The target was a biotin-requiring enzyme from Actinomycetes, or possibly one domain of it. The site was a stretch of beta strands and the loops around them, and the binder was an antibody Fv with a heavy chain (HC) and a light chain (LC). All structures and binding outcomes here were computed, not measured.

Target: MTELLFPALGRRPAGRSPVRGVLVRWLAADGSAVHVGDRLAEVRSAGDLVGWVPALATGTLWHQVRAGEVLCAGAVVGLID

Starting Fv: VH: QVQLQESGPGLVKPSETLSLTCSISGVSIRGSDWSWIRQSPGKGLEWIGYIDYRGTTNYNPSLKSRLTISVDTSKNQFSLKITSVTAADTAVYYCASPGPVLRGILAYWGQGTPVTVSS VL: EIVLTQSPATLSVSPGGRASLSCRASQSVRNSLSWYQQKPGQAPRLVIYGASYLGTDISPRFSGSRSGTDFNLTISRMQSGDFAVYFCQQYYSLPFTFGQGTKLEIK

Computed backbone of the complex, before any changes:
């Protein structure tokens, strides 16, 4: 079982608070088969950075958060079984 | 280590087709967008276009009618063709990518390959 | 198409000094602006993205900022490796575009 984490979209000089963001939408359906490297979700951070949650393994994707949820880097957003 | 390497002829005759390949190592082609950029003294840095692993392309409108960008997943390579070249297409050509997480930035670059269009 | 105008064209700074480079966008790009460093014979290297975030392995002597459509790259305590040409790039809307560059040279 592989945990998928909300990605760190940016690094700034030391002393800054962790950057929050939102999972904008899932690109792969709950319970679907996925391959390593697939784009699974679109994310956006404060400051308008746009990025992706990549699949870290091949297997079955299980969503752990809903679209629209506000998260910090390192929060578990999905599992691959 | 992610590495990109351009290859192709350095000299192309006017009206012919410029053809370049970018070989990708250290990462699968599946997880990113793959871009072509060129640099010339007259126009500086110019974004040509990108392709994702599924073959979806976005081209600079200024070049769109003459461009083809393709991907070969089995070789972990993507390519550029520009037809009907003129002296204005003389430049150093780079392939580049944001990597798997971020959109639109160019975190990884090839070393560049000069292409001259001359009779 | 979004035009990025860099100023000055050339900036001379003594080693150990501080440089400030400007990039102005012709319309809003929000924070979707990057800065690249390029030395002779080399590919550009990502320094700043998202207006203010550091690229991989980039020293915190580099910082970026935004005020509306005006963007700045600041380099403190200039080292010999920092003298190069710097380009801004917007990735807000297609086609993505670059500024014309600022040459940062030793005084």
């Amino acid at each position: 079982m592989t945990e998928l984490l909300f990605p760190a979209l940016g690094r700034r000089p030391a002393g800054r608070s962790p950057v929050r963001g939102v999972l904008v939408r899932w690109l792969a359906a709950d319970g679907s088969a996925v391959h390593v490297g697939d784009r699974l979700a679109e994310v956006r951070s404060a400051g308008d950075l746009v990025g992706w949650v990549p699949a870290l393994a091949t297997g079955t994707l299980w969503h752990q958060v809903r679209a629209g949820e506000v998260l910090c880097a390192g929060a578990v957003v999905g599992l691959i079984d | 280590q992610v590495q990109l390497q351009e290859s192709g002829p350095g000299l192309v005759k006017p009206s012919e087709t410029l053809s370049l390949t970018c070989s990708i190592s250290g990462v699968s082609i599946r997880g990113s967008d793959w871009s072509w950029i060129r640099q010339s003294p007259g126009k500086g840095l110019e974004w040509i276009g990108y392709i994702d692993y599924r073959g979806t392309t976005n081209y600079n409108p200024s070049l769109k009618s003459r461009l083809t960008i393709s991907v070969d997943t089995s070789k972990n390579q993507f390519s550029l063709k520009i037809t009907s070249v003129t002296a204005a297409d003389t430049a150093v050509y780079y392939c580049a990518s944001p990597g798997p997480v971020l959109r639109g930035i160019l975190a990884y670059w090839g070393q560049g390959t000069p292409v001259t269009v001359s009779s | 198409e979004i035009v990025l105008t860099q100023s000055p064209a050339t900036l001379s700074v003594s080693p150990g000094g501080r440089a400030s480079l400007s990039c102005r966008a012709s319309q809003s790009v929000r924070n979707s602006l990057s800065w690249y460093q390029q030395k002779p014979g080399q590919a550009p290297r990502l320094v700043i993205y998202g207006a203010s975030y550091l690229g991989t392995d980039i020293s915190p002597r580099f910082s970026g900022s935004r005020s509306g459509t005006d963007f700045n790259l600041t380099i403190s305590r200039m080292q010999s490796g920092d003298f190069a040409v710097y380009f801004c790039q917007q990735y807000y809307s297609l086609p993505f575009t670059f500024g014309q560059g600022t040459k940062l040279e030793i005084k």

Numbering is sequential along each chain. Residues marked HC or LC belong to the antibody, and unmarked ones to the target. The baseline is the best design so far, on which each trial was built.

## Trial 1: HC R30M, HC D33P, LC Y53S

The predicted effect of HC R30M, HC D33P and LC Y53S was that binding got much weaker than in the starting design. HC Arg30 had rested on His35 and formed a salt bridge with Asp38, HC Asp33 had paired with Arg39, and LC Tyr53 had lain against Gly10, Arg11, Arg12 and Leu49. The variant could not be placed reliably on the target. Losing the charges and the ring could each have mattered.

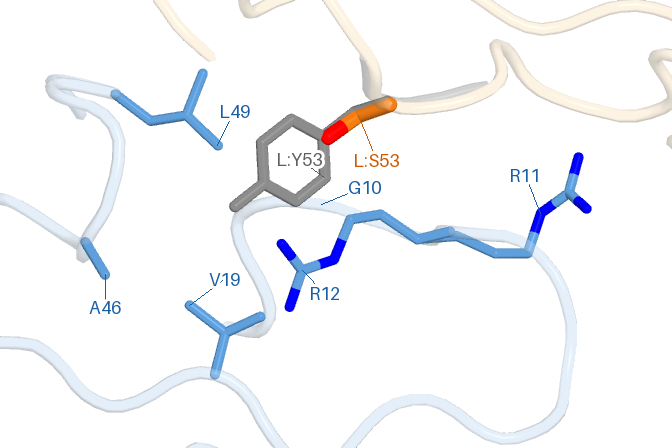
LC Y53S laid onto the earlier design's pose near Gly10, Arg11, Arg12 and Leu49, with the old side chain gray, the new one orange and target residues blue. In every panel, a dashed line is a polar contact in that particular model; the description keeps to bonds found in a majority of the models.

## Trial 2: LC Y53I

The LC Y53I variant was expected to bind far more weakly than the baseline. Its binding mode was uncertain, but this single mutation showed that the position mattered. Isoleucine is hydrophobic but shorter and branched, and probably could not replace a flat ring spanning the Gly10 to Arg12 loop and Leu49.

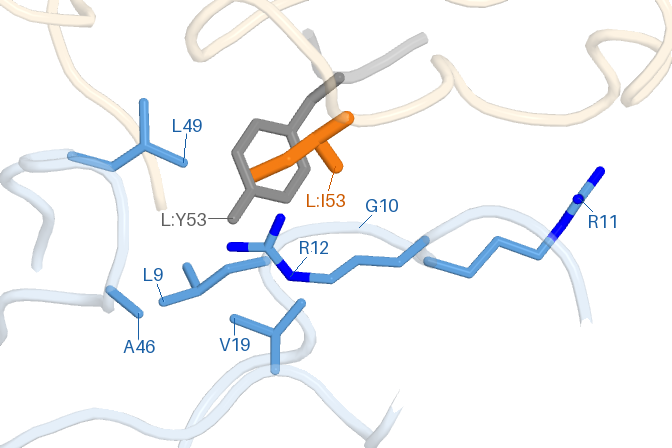
LC Y53I near Gly10, Arg11, Arg12 and Leu49.

## Trial 3: HC P100R, LC G55M

With HC P100R and LC G55M, the predicted grip loosened sharply. HC Pro100 had only grazed Trp52, while LC Gly55 had made a backbone hydrogen bond to Arg11. No dependable complex emerged. Proline and glycine both shape the backbone, so either replacement may have disturbed its loop.

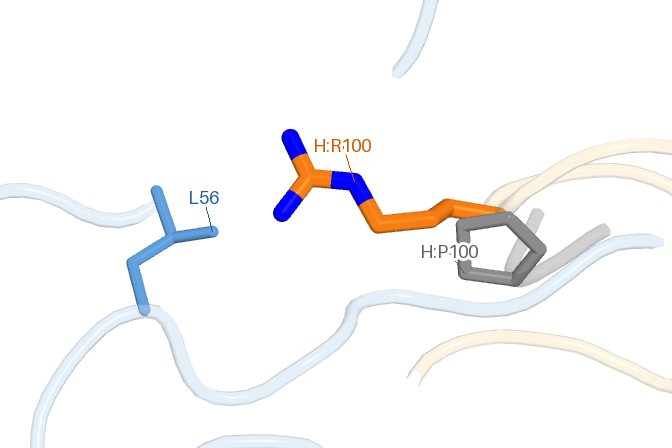
HC P100R near Leu56.

## Trial 4: HC R103K, LC S32R

The complex bearing HC R103K and LC S32R was predicted to be tighter than the baseline's. HC Lys103 kept the arginine's backbone hydrogen bond with Val50 and its packing on Val50 and Trp52. LC Ser32 had hardly reached Asp48, whereas LC Arg32 packed against it and formed a salt bridge, despite the nearby positive charge of Arg44.

Elsewhere, LC Pro60 met Pro13, LC Asn31 lost its hydrogen bonds to Gly47 and Asp48, and LC Tyr49 came off Gly10. The new salt bridge was a plausible source of the gain, though neither mutation was tested alone. Both were carried forward.

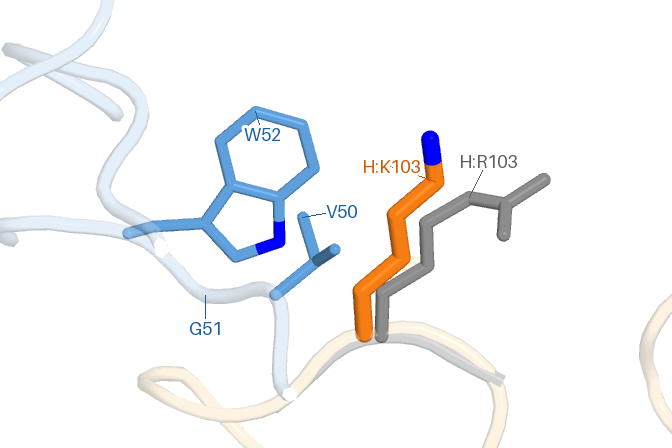
HC R103K beside Val50, Gly51 and Trp52.

## Trial 5: HC G31N, HC D33N, HC K103E

The computed result of HC G31N, HC D33N and HC K103E was that binding got far weaker, and the variant's position on the target was unresolved. HC Gly31 had only brushed Gly37 and Arg39. HC Asn33 lacked the charge that had paired with Arg39, and HC Glu103 reversed the charge of the side chain lying on Val50 and Trp52. Their separate effects were unknown.

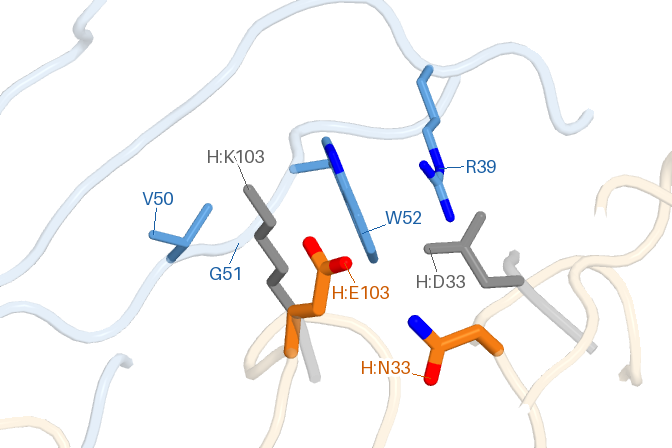
HC K103E and HC D33N with Arg39, Val50 and Trp52.

## Trial 6: LC Y49V, LC S52T, LC G55D

The variant with LC Y49V, LC S52T and LC G55D was expected to bind much more weakly than the baseline. LC Tyr49, a framework residue, had hydrogen bonded to the Leu9 backbone and leaned on Leu49. LC Ser52 and LC Gly55 had only skimmed the Arg11 to Pro13 stretch. There was no trustworthy model to inspect, but valine, lacking both reach and a hydroxyl, was a reasonable suspect.

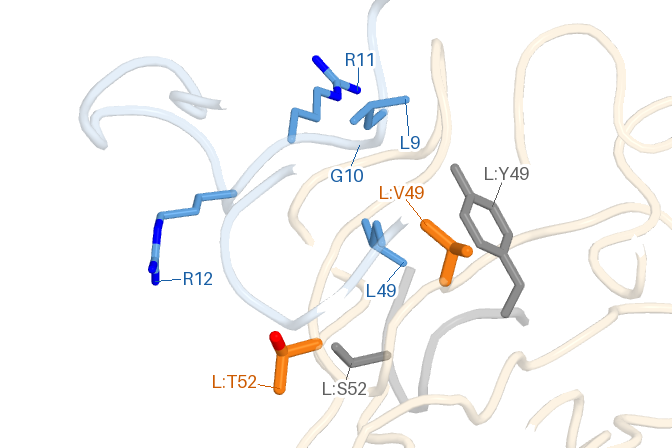
LC Y49V and LC S52T near Leu9, Arg11, Arg12 and Leu49.

## Trial 7: HC P100E, LC Y53S

HC P100E with LC Y53S loosened the modelled grip. In this baseline, HC Pro100 packed on Pro54, and LC Tyr53 added a hydrogen bond to Arg12 to its packing. HC Glu100 merely grazed Gly37, Trp52 and Pro54, while LC Ser53 lost the hydrogen bond and kept only glancing contacts. LC Arg30 and LC Asn31 gained contacts with Asp48 and Gly47 respectively, and LC Arg32 moved clear of Arg44, apparently too little to offset the lost packing.

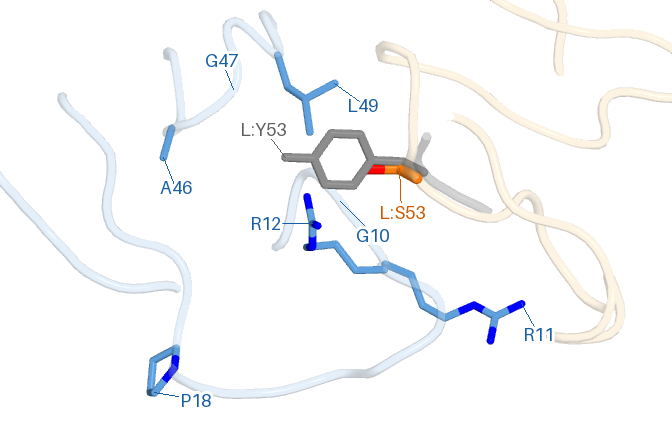
LC Y53S near Gly10, Arg11, Arg12 and Leu49.

## Trial 8: HC G31S, HC L102Y, HC K103R

The complex with HC G31S, HC L102Y and HC K103R was predicted to be far looser than the baseline's, and its geometry was uncertain. Arginine at HC 103 had already made the same contacts as lysine in the starting design, so suspicion fell more on the other mutations. Tyrosine may have been too bulky where HC Leu102 met Leu9, or serine may have constrained the loop at HC Gly31.

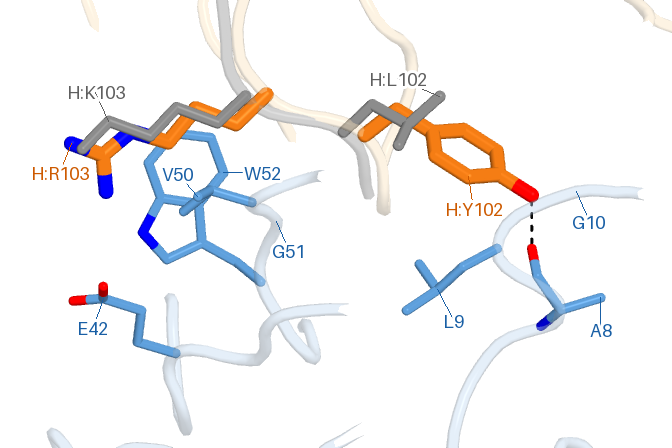
HC L102Y and HC K103R near Leu9, Val50 and Trp52.

## Trial 9: HC D33A, LC Y53F

The expected effect of HC D33A and LC Y53F was a large drop in binding. Alanine could not form the salt bridge with Arg39, and phenylalanine kept the ring but lacked the hydroxyl available to bond with Arg12. No convincing placement was found, and the pairing left open whether phenylalanine alone would be tolerated.

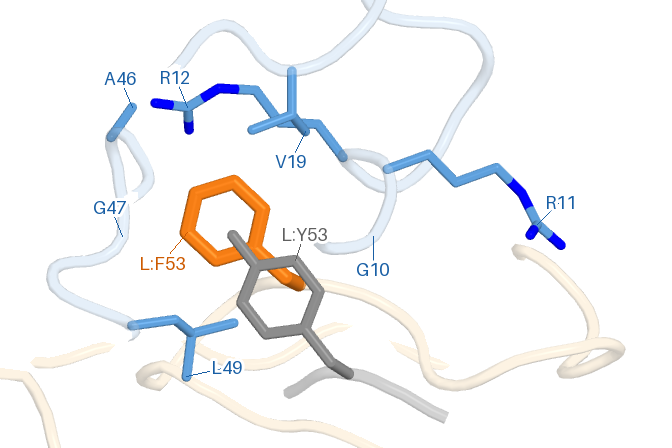
LC Y53F near Gly10, Arg11, Arg12 and Leu49.

## Trial 10: LC R32K

The LC R32K variant was expected to bind about as well as the baseline. Lysine kept the salt bridge with Asp48, traded packing on it for a hydrogen bond to its backbone, and no longer sat close to Arg44. LC Asn31 also regained its bond to the Gly47 backbone. Either positive side chain seemed to serve, and the baseline kept arginine.

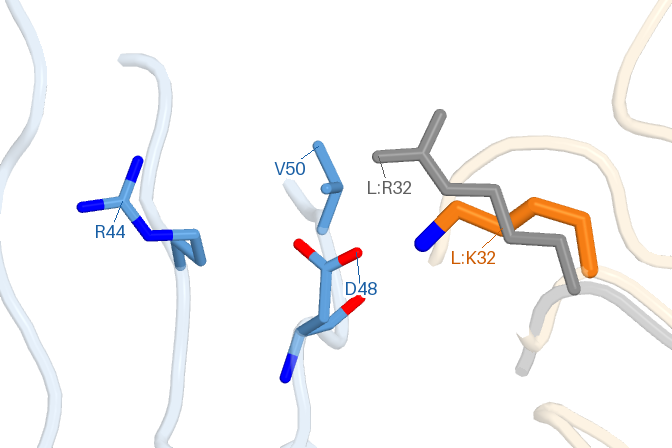
LC R32K with Arg44, Asp48 and Val50.

## Trial 11: HC A107D

HC A107D tightened the predicted grip and was carried forward. Neither alanine nor aspartate made a lasting contact with the target. Elsewhere, LC Arg30 gained packing on Asp48 and LC Asn31 bonded to the Gly47 backbone, while LC Leu54 lost packing on Arg11 and Pro13, and LC Ile58 lost its bond to Arg11. These mixed shifts did not clearly explain the gain. Longer-range attraction to Arg11 was one possibility.

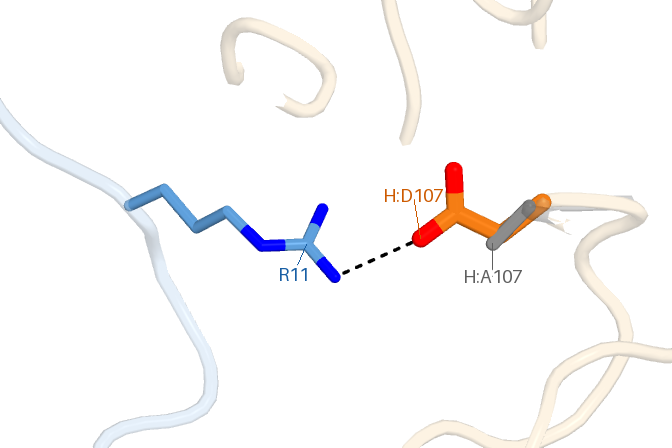
HC A107D with Arg11.

## Trial 12: HC G104D, LC L94K, LC P95T

The complex carrying HC G104D, LC L94K and LC P95T was computed to be much tighter than the baseline's, and all three mutations were kept. None of these positions touched the target consistently before or after, and LC Asn31 even lost its bond to Gly47, so the contacts did not account for the result. The mutations may have changed how CDR-H3 and CDR-L3 were held, but none could be credited individually.

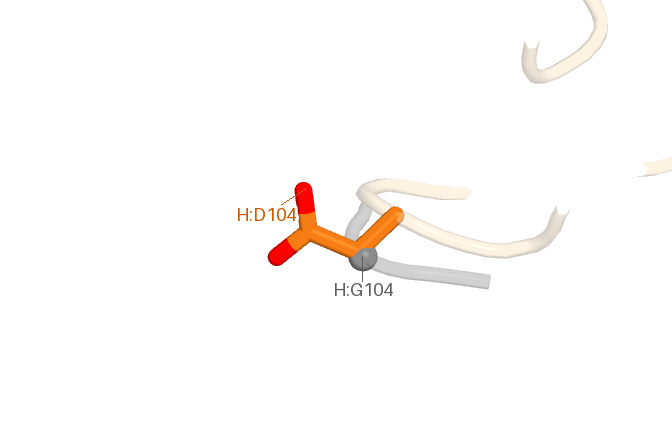
HC G104D, with no target residue close enough to be drawn.

## Trial 13: HC S28I, HC R30K

The predicted effect of HC S28I and HC R30K was that binding got weaker. HC Ser28 had brushed Val36 and Gly37, and isoleucine only brushed Val36. HC Lys30 kept the salt bridge with Asp38 but lost the packing on His35. Arginine's flat guanidinium group may therefore have offered more than charge, although the isoleucine could also have contributed to the loss.

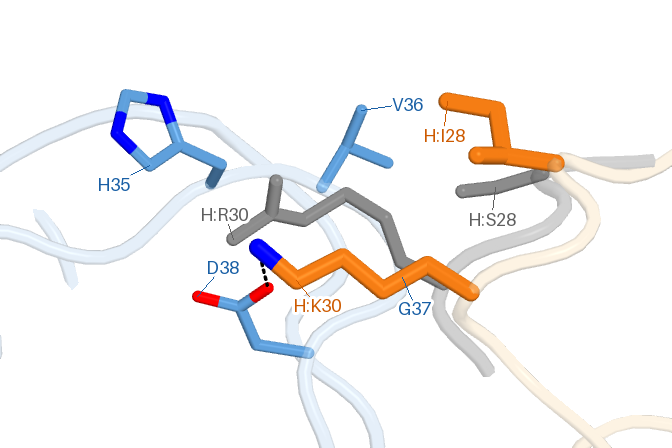
HC R30K and HC S28I beside His35, Val36, Gly37 and Asp38.

## Trial 14: HC S28L, HC K103M, LC Y53Q

The variant with HC S28L, HC K103M and LC Y53Q was expected to bind far more weakly than the baseline. HC Leu28 scarcely reached Val36. HC Met103 lost the charge but kept lysine's contacts and added packing on Glu42. LC Gln53 stayed on Gly10 and Leu49 and bonded to the Arg11 backbone, but gave up packing on both arginines and the bond to Arg12.

HC Arg30 also came off His35 and HC Pro100 off Pro54, while LC Asn31 regained Gly47 and LC Arg32 moved clear of Arg44. Reduced packing in both chains was a plausible cause.

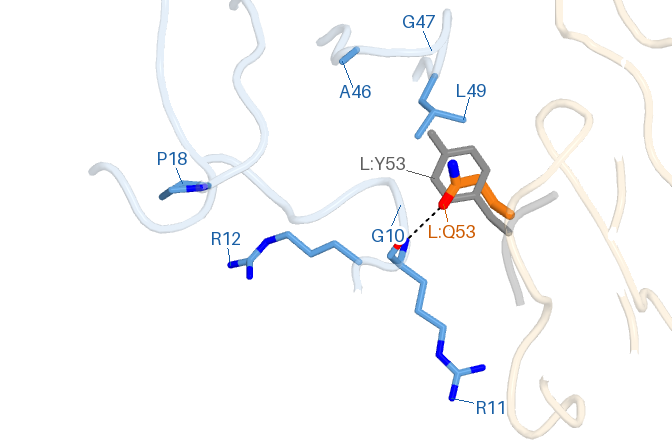
LC Y53Q near Gly10, Arg11, Arg12 and Leu49.

## Trial 15: LC R30Y, LC Y49W, LC Y53N

With LC R30Y, LC Y49W and LC Y53N, the computed grip loosened greatly, and no reliable binding mode remained. Tyrosine could not replace LC Arg30's salt bridge with Asp48. Tryptophan was bulkier than LC Tyr49 and had no hydroxyl for the Leu9 backbone, while asparagine lacked LC Tyr53's broad ring. Any of these could have contributed.

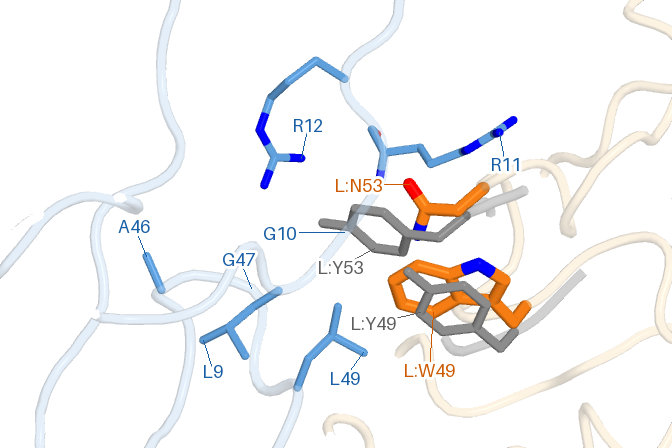
LC Y49W and LC Y53N near Leu9, Arg11, Arg12 and Leu49.

## What the target wanted

The best design came from trial 12 and carried HC R103K, G104D and A107D with LC S32R, L94K and P95T. It was predicted to bind far more strongly than the start, with a confidently modelled interface.

Final Fv: VH: QVQLQESGPGLVKPSETLSLTCSISGVSIRGSDWSWIRQSPGKGLEWIGYIDYRGTTNYNPSLKSRLTISVDTSKNQFSLKITSVTAADTAVYYCASPGPVLKDILDYWGQGTPVTVSS VL: EIVLTQSPATLSVSPGGRASLSCRASQSVRNRLSWYQQKPGQAPRLVIYGASYLGTDISPRFSGSRSGTDFNLTISRMQSGDFAVYFCQQYYSKTFTFGQGTKLEIK

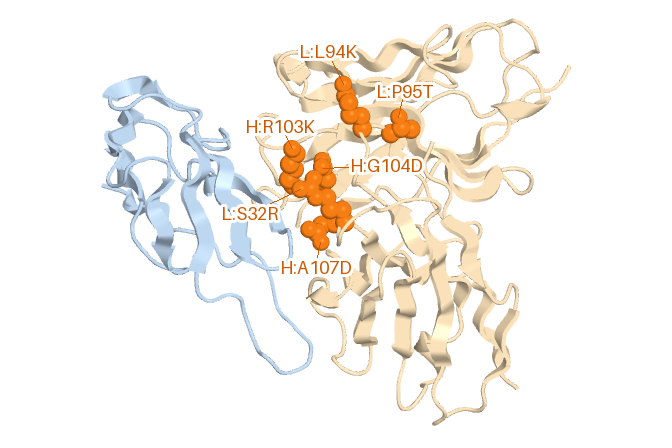
The whole final complex, with the target pale blue, the binder pale orange and side chains that differ from the start as orange spheres.

The predictions favored complementary charges: HC Arg30 against Asp38 and His35, HC Asp33 against Arg39, and LC Arg30 plus arginine or lysine at LC 32 against Asp48. In CDR-H3, they favored HC Pro100, Val101 and Leu102 covering the target's Pro54, Pro7 and Leu9, with a long, positive side chain at HC 103 over Val50 and Trp52. Backbone hydrogen bonds from HC 101 and 103 held that strand.

They also favored tyrosines at LC 49 and 53 against the Leu9 to Arg12 loop and Leu49, supported by hydrogen bonds from LC Ser52 to Arg12 and LC Leu54 to Arg11. Outside direct contact, they favored HC Asp107 and, as a set, HC Asp104, LC Lys94 and LC Thr95.

The changes to avoid were replacing either tyrosine, removing the salt-bridging charges, and altering HC Pro100, HC Gly31, HC Leu102 or LC Gly55. Every variant that did so was predicted to bind more weakly, though among these only LC Y53I was tested alone.